Designing a nanobody against a DUF1488 protein

The target is a DUF1488 domain-containing protein from Paraburkholderia sp. PGU19.

Target sequence: MAASNELRIMRRGGDLFFNHVYDDTILMIQVTHECLADVFGSEGAPDQDVKTLQANLSAIVKVATEKALRGEASPIRVTVADF

Starting nanobody, numbered sequentially along the chain: QVKLEESGGGLVQAGGSLRLSCAASGRTSSIFLTGWFRQTPGKERELVAAISWSGSTTHYADSVKGRFTISRDNAKSTVYLQMNSLKPEDTAVYYCAAVDKLSYYSYWGPGTQVTVSS

This is the structural model for those sequences.
Amino acid sequence: MAASNELRIMRRGGDLFFNHVYDDTILMIQVTHECLADVFGSEGAPDQDVKTLQANLSAIVKVATEKALRGEASPIRVTVADF
Amino acid sequence: QVKLEESGGGLVQAGGSLRLSCAASGRTSSIFLTGWFRQTPGKERELVAAISWSGSTTHYADSVKGRFTISRDNAKSTVYLQMNSLKPEDTAVYYCAAVDKLSYYSYWGPGTQVTVSS
Repeated sequence: MAASNELRIMRRGGDLFFNHVYDDTILMIQVTHECLADVFGSEGAPDQDVKTLQANLSAIVKVATEKALRGEASPIRVTVADF
Repeated sequence: QVKLEESGGGLVQAGGSLRLSCAASGRTSSIFLTGWFRQTPGKERELVAAISWSGSTTHYADSVKGRFTISRDNAKSTVYLQMNSLKPEDTAVYYCAAVDKLSYYSYWGPGTQVTVSS
């Protein structure tokens, strides 16, 4: 497995950001530090937050998809309140 | 401006099927995501299913997975929701939604009632 298909995740202000693609349209999704901890059980270290996001990507994208349909602009914020 | 019109709602017995249609007209060239929401009285609308404009990506609420299928017909600018194995809990007003990739404005249809009797 020489090439990696890993999701590119950027950290800013404790939150994690990544891009999700619908056909040719890119939406940036922001997952709050609190959401990773309180909803998904991350212990809060940066590498733990990244692993937690990756393990729960389907649930996070589903929430972001709903918010996009409701008209939220990129970046779409995924927070504790969405669960 | 985009106009969405739902059709196919009605009364059906539990275990039955319905197919909802959402016809999109107007300036649809920048629509990138469409979907179906449903709403019961006293509750907020909930997402049922979503599909990207090309049809390549789909999402489903857990409560409908395996029973409902979202699809679209590119030639007709129409999104469908095939609803099988209907339960009384599926009773709701169903709304079609579409979102514009340039403005992120969400368009909504007027809704269609689906009633599933036990």

All structures and changes in binding here are computed, not measured.

1. Tyr104Gly removes a ring in the binder's CDR3 loop that rests against target Leu27 and Ala73. The predicted outcome is improved binding, and this variant becomes the current lead. Gly104 only grazes target Gly71, but binder Lys101 gains a salt bridge to target Asp24 and packs against Thr25. Losing the bulky ring may let the loop settle into a better position.

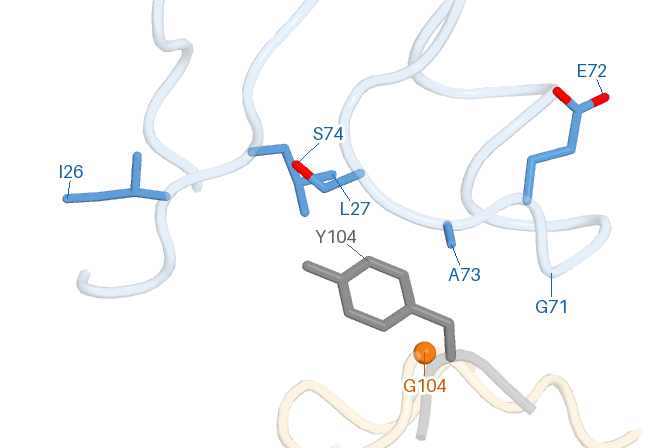
Tyr104Gly near target Leu27, Gly71 and Ala73, with the old side chain gray, the new residue orange and the target's residues blue. In every panel, a dashed line is a polar contact in that particular model; only those that persist from model to model count as bonds in the text.

2. Ser106Ala deletes a CDR3 hydroxyl that hydrogen-bonds to the backbone of target Leu69 and Gly71. Against the current lead, predicted binding is weaker. Alanine hardly reaches the target, and its methyl group cannot replace those bonds, which probably explains the loss.

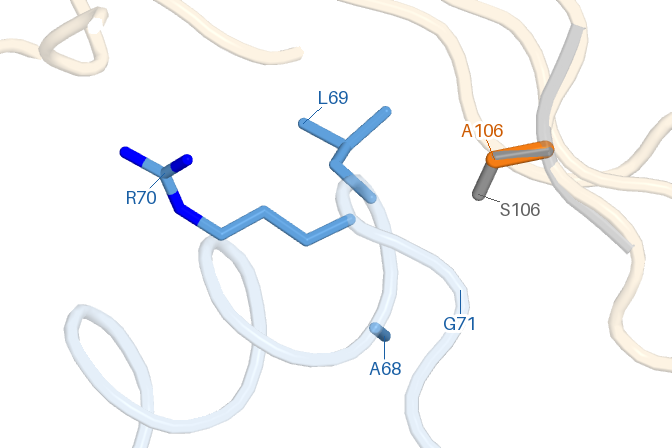
Ser106Ala beside target Leu69, Arg70 and Gly71.

3. Ser106His replaces the same backbone-binding serine with a larger polar ring. The change lowers the binder's predicted affinity. Histidine bonds to the backbone of target Arg70 and lies against Arg70 and Gly71, but this apparently does not make up for the serine's bonds.

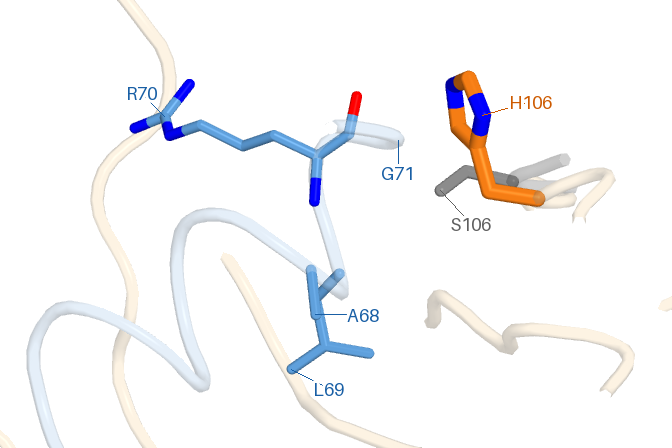
Ser106His with target Ala68 through Gly71.

4. Thr34Asp + Lys101Arg alters a CDR1 threonine that brushes target Leu69, along with the lysine that meets target Asp24 and Thr25. The calculation suggests far poorer binding. No reliable bound arrangement emerges, so there are no new contacts to read. A charge beside hydrophobic Leu69 could be costly, though this variant cannot separate the two mutations.

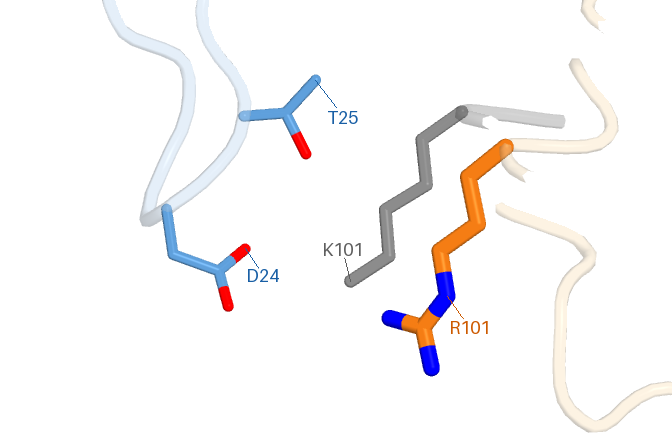
Lys101Arg near target Asp24 and Thr25, overlaid on the earlier design's pose.

5. Phe32Leu changes a CDR1 ring that sits against target Tyr22, Thr25 and Leu27. The computed result is essentially no change in binding, so Phe32 stays. Leucine keeps Tyr22 and Thr25 but lets go of Leu27. Elsewhere, binder Val99 gains target Ala68, while binder Lys101 loses its contacts and Ser52 its packing. The gain may offset the losses.

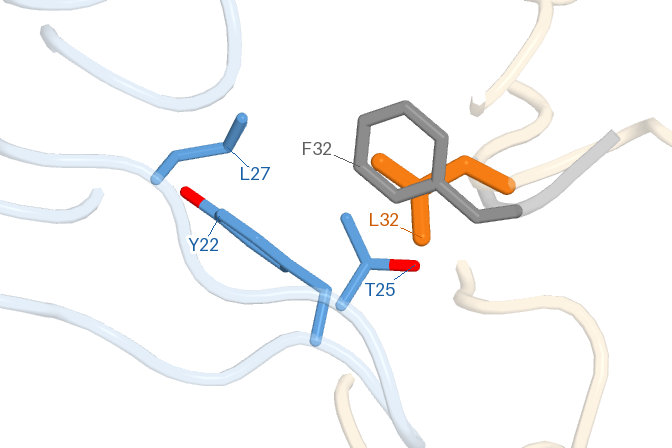
Phe32Leu among target Tyr22, Thr25 and Leu27.

6. Ser106Gly removes the whole side chain that bonds to the target backbone at Leu69 and Gly71. Modelled binding is weaker than the current lead's. Glycine only skims those residues, and new packing between binder Trp108 and target Arg70 does not rescue it. Again, the missing hydroxyl is the likely cause.

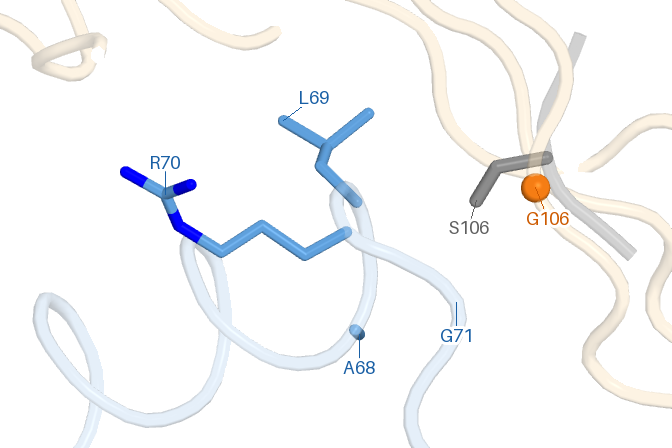
Ser106Gly next to target Leu69 and Gly71.

7. Leu33Ile reshapes a CDR1 side chain nestled against target Tyr22, Thr65 and Leu69. The mutation leaves predicted affinity about the same and is not kept. Isoleucine reaches the same partners, so either isomer seems to suit this patch. Nearby contacts shift, with binder His59 moving its hydrogen bond from target Thr65 to Tyr22.

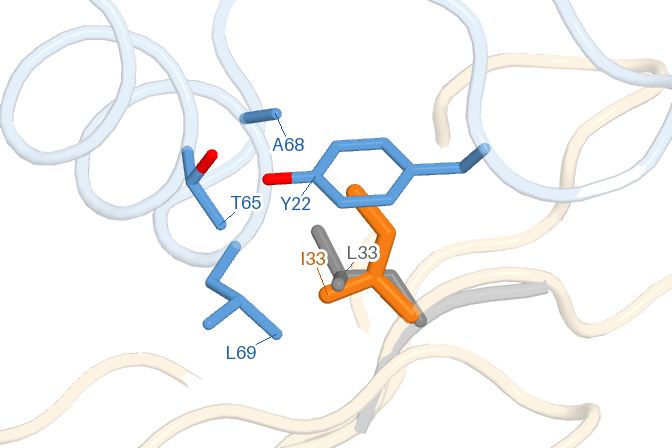
Leu33Ile facing target Tyr22, Thr65 and Leu69.

8. Ser106Ile puts a branched hydrophobic group where serine bonds to target Leu69 and Gly71. The prediction points to much poorer binding. The nanobody can no longer be placed with confidence. Isoleucine plausibly crowds the target backbone while offering it no side-chain hydrogen bond.

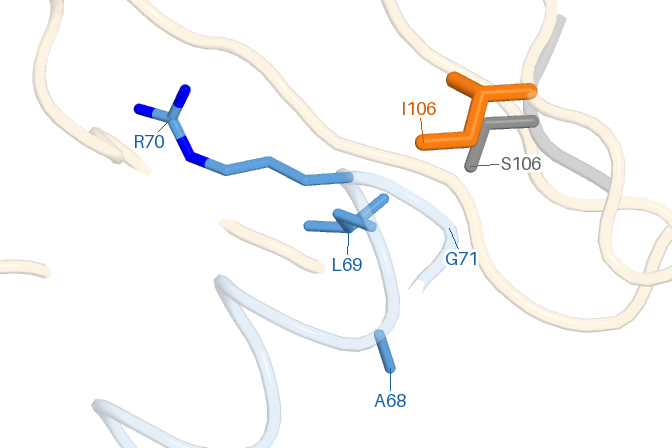
Ser106Ile alongside target Ala68 through Gly71.

9. Ala97Phe enlarges a residue at the base of CDR3 that lightly touches target Leu69. The expected outcome is a large loss of binding. There is no dependable structure to inspect, but the ring may need more room than exists beside Leu69.

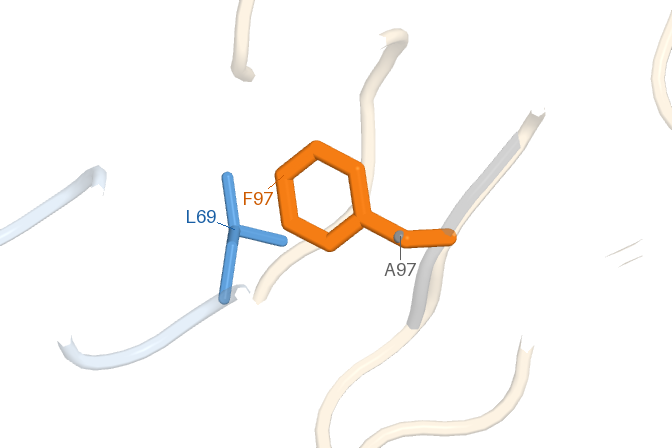
Ala97Phe near target Leu69, superimposed on the earlier design's pose.

10. His59Asn shrinks a CDR2 residue that lies along target Val61, Lys62 and Thr65 and hydrogen-bonds to Thr65. Compared with the current lead, predicted binding is equivalent, and His59 stays. Asparagine makes only glancing contact with that helix. The contacts do not explain why this costs so little.

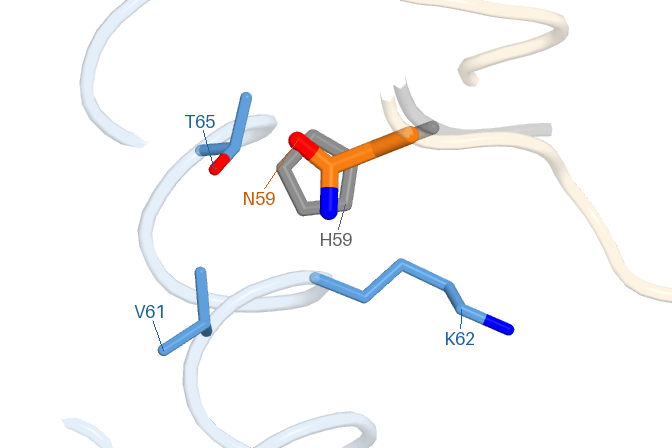
His59Asn beside target Val61, Lys62 and Thr65.

11. Val99Ala trims a CDR3 side chain that presses on target Leu69. The change sharply decreases computed affinity. No convincing complex is found. Valine's extra methyl groups probably provide hydrophobic cover for Leu69 that alanine is too short to supply.

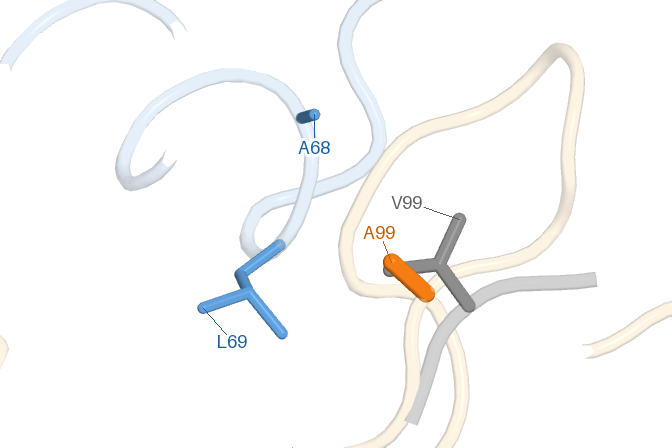
Val99Ala with target Ala68 and Leu69, laid onto the earlier design's pose.

12. Leu33Phe brings an aromatic ring to the leucine's spot among target Tyr22, Thr65 and Leu69. Modelling suggests far poorer binding. The binder's placement becomes uncertain. Since isoleucine is tolerated here, the trouble is probably the ring's size and shape.

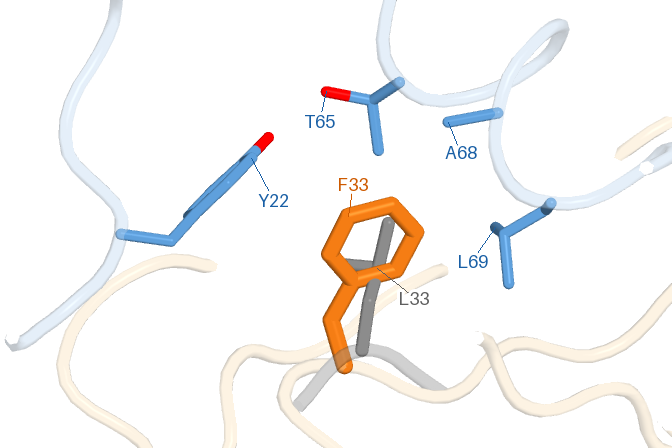
Leu33Phe among target Tyr22, Thr65 and Leu69.

13. Lys101Gly removes the side chain that forms a salt bridge with target Asp24 and leans on Thr25. The predicted effect is a large loss of binding. No trustworthy pose remains. Variant 5 sheds the same contacts without penalty, so glycine's flexibility may also matter, perhaps by loosening CDR3.

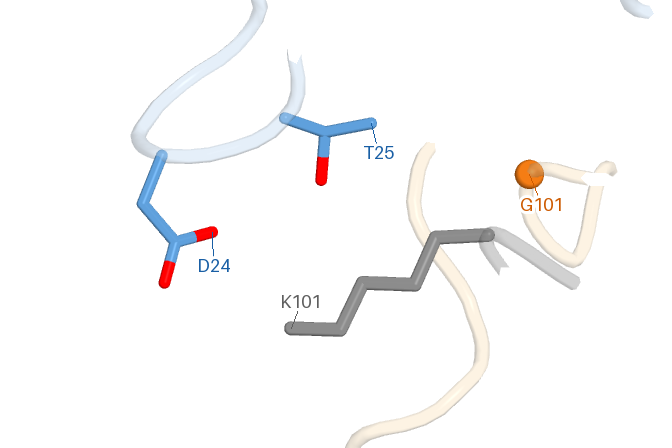
Lys101Gly near target Asp24 and Thr25, overlaid on the earlier design's pose.

14. Thr57Ser takes a methyl group from a CDR2 residue that has no steady target contact in the current lead. Predicted binding is stronger, and the variant becomes the current lead. Ser57 tucks against target Tyr22, and binder His59 switches its hydrogen bond from target Thr65 to Tyr22. The smaller residue may let CDR2 fit more closely around the tyrosine, although His59 loses target Val61 and binder Trp53 loses its backbone bond to target Asp23.

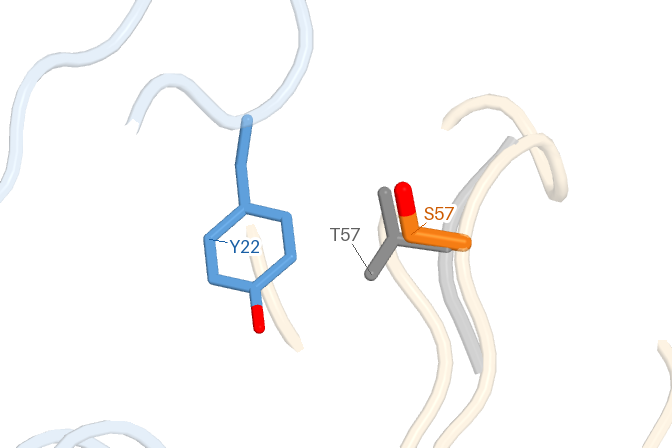
Thr57Ser beside target Tyr22.

15. Leu33Ile + Trp53Arg changes the leucine touching target Tyr22, Thr65 and Leu69, and a CDR2 tryptophan that just brushes target Asp23. Together they raise predicted affinity, and both enter the current lead. Ile33 holds Tyr22 and Leu69, Arg53 makes a backbone hydrogen bond to Asp23, and binder His59 regains target Val61. A positive charge may suit the acidic surroundings of Asp23, though no salt bridge appears. Leu33Ile alone is neutral in an earlier lead, but Trp53Arg is not tested alone, so the credit belongs to the pair.

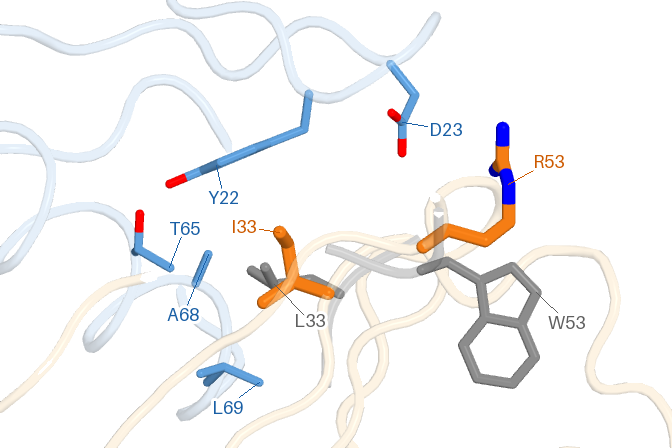
Leu33Ile + Trp53Arg with target Tyr22, Asp23, Thr65 and Leu69.

16. Val99Pro replaces the valine that now covers target Ala68 and Leu69. The calculation indicates much poorer binding. It yields no well-defined complex. Proline may distort CDR3 and, like alanine, fail to reproduce valine's packing.

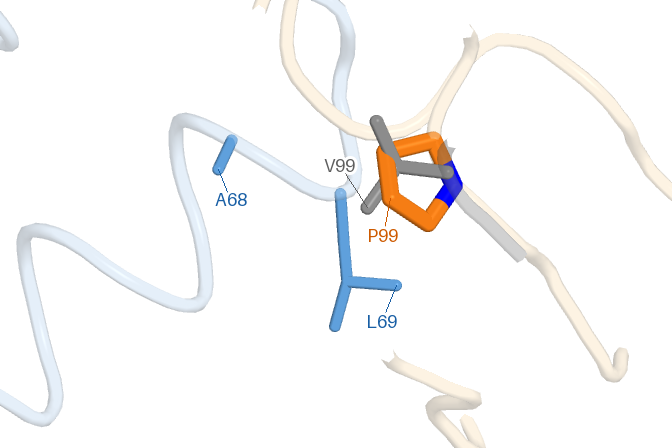
Val99Pro near target Ala68 and Leu69, superimposed on the earlier design's pose.

17. Gly35Ser adds a side chain where CDR1 makes faint contact with target Leu69. The modelled outcome is a large loss of binding. The bound position is unresolved, but the result suggests that even a small polar group is hard to fit here.

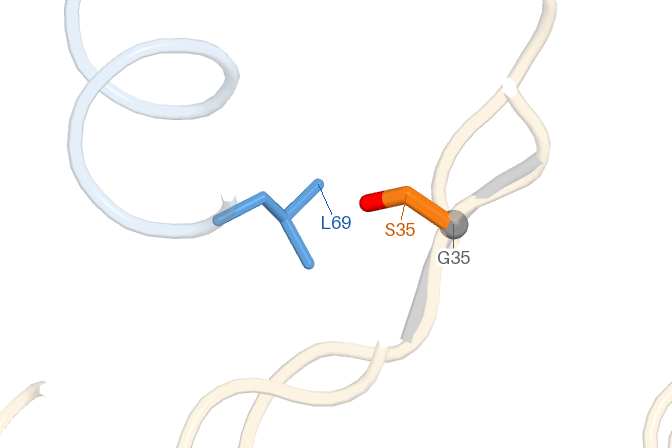
Gly35Ser beside target Leu69, laid onto the earlier design's pose.

18. Lys101Arg swaps one positive residue for another, at a lysine that by now only rests on target Thr25. Against the current lead, predicted binding is about equal, so Lys101 stays. Arginine makes the same contact, suggesting that either long side chain will do. This casts suspicion on Thr34Asp in variant 4, although that variant comes from a different lead.

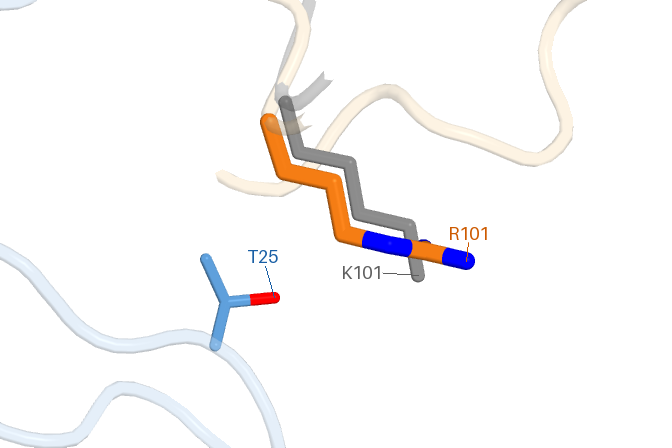
Lys101Arg next to target Thr25.

19. Phe32Leu returns, with the ring now touching target Tyr22 and Thr25. Here the change decreases predicted affinity, and Phe32 is retained. Leucine keeps both partners, while binder Ile33 gains target Thr65 and binder Lys101 slips off target Thr25. The contacts do not clearly explain the difference from variant 5, but a mutation's effect can evidently depend on the rest of the sequence.

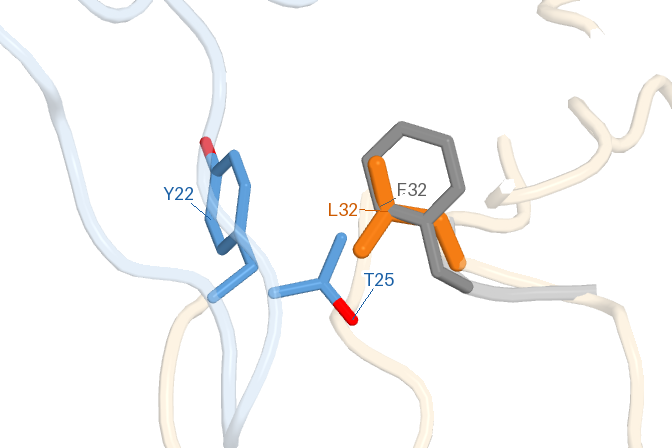
Phe32Leu facing target Tyr22 and Thr25.

The best design overall is variant 15, which carries Leu33Ile + Trp53Arg + Thr57Ser + Tyr104Gly and is predicted to bind far better than the starting nanobody.

Final sequence: QVKLEESGGGLVQAGGSLRLSCAASGRTSSIFITGWFRQTPGKERELVAAISRSGSSTHYADSVKGRFTISRDNAKSTVYLQMNSLKPEDTAVYYCAAVDKLSGYSYWGPGTQVTVSS

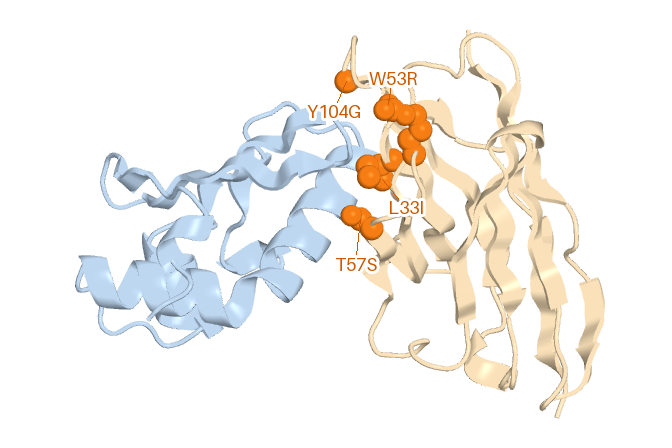
The final complex, with the target pale blue, the binder pale orange and the side chains that differ from the start as orange spheres.

The predictions favor a snug hydrophobic fit around target Leu69, supplied by binder Ile33, Phe37 and Val99. Position 33 accepts leucine or isoleucine, while the binder's Gly35 and Ala97 are best left small. At binder position 106, serine beats every replacement tried, probably because its small hydroxyl side chain bonds neatly to the backbone where the target helix ends.

Around target Tyr22, Asp23 and Thr25, the favored binder has an aromatic Phe32, a compact Ser57, hydrogen bonds from Ser54 and the backbone at Arg53, and a long positive side chain at 101. Glycine is preferred to tyrosine at 104. The framework takes part too, with binder Leu47 against target Glu66 and binder Asp62 paired with target Lys62.

The predictions argue against adding bulk, and possibly charge, near target Leu69. In the binder, they also warn against alanine or proline at 99, glycine at 101 and giving up the hydroxyl at 106.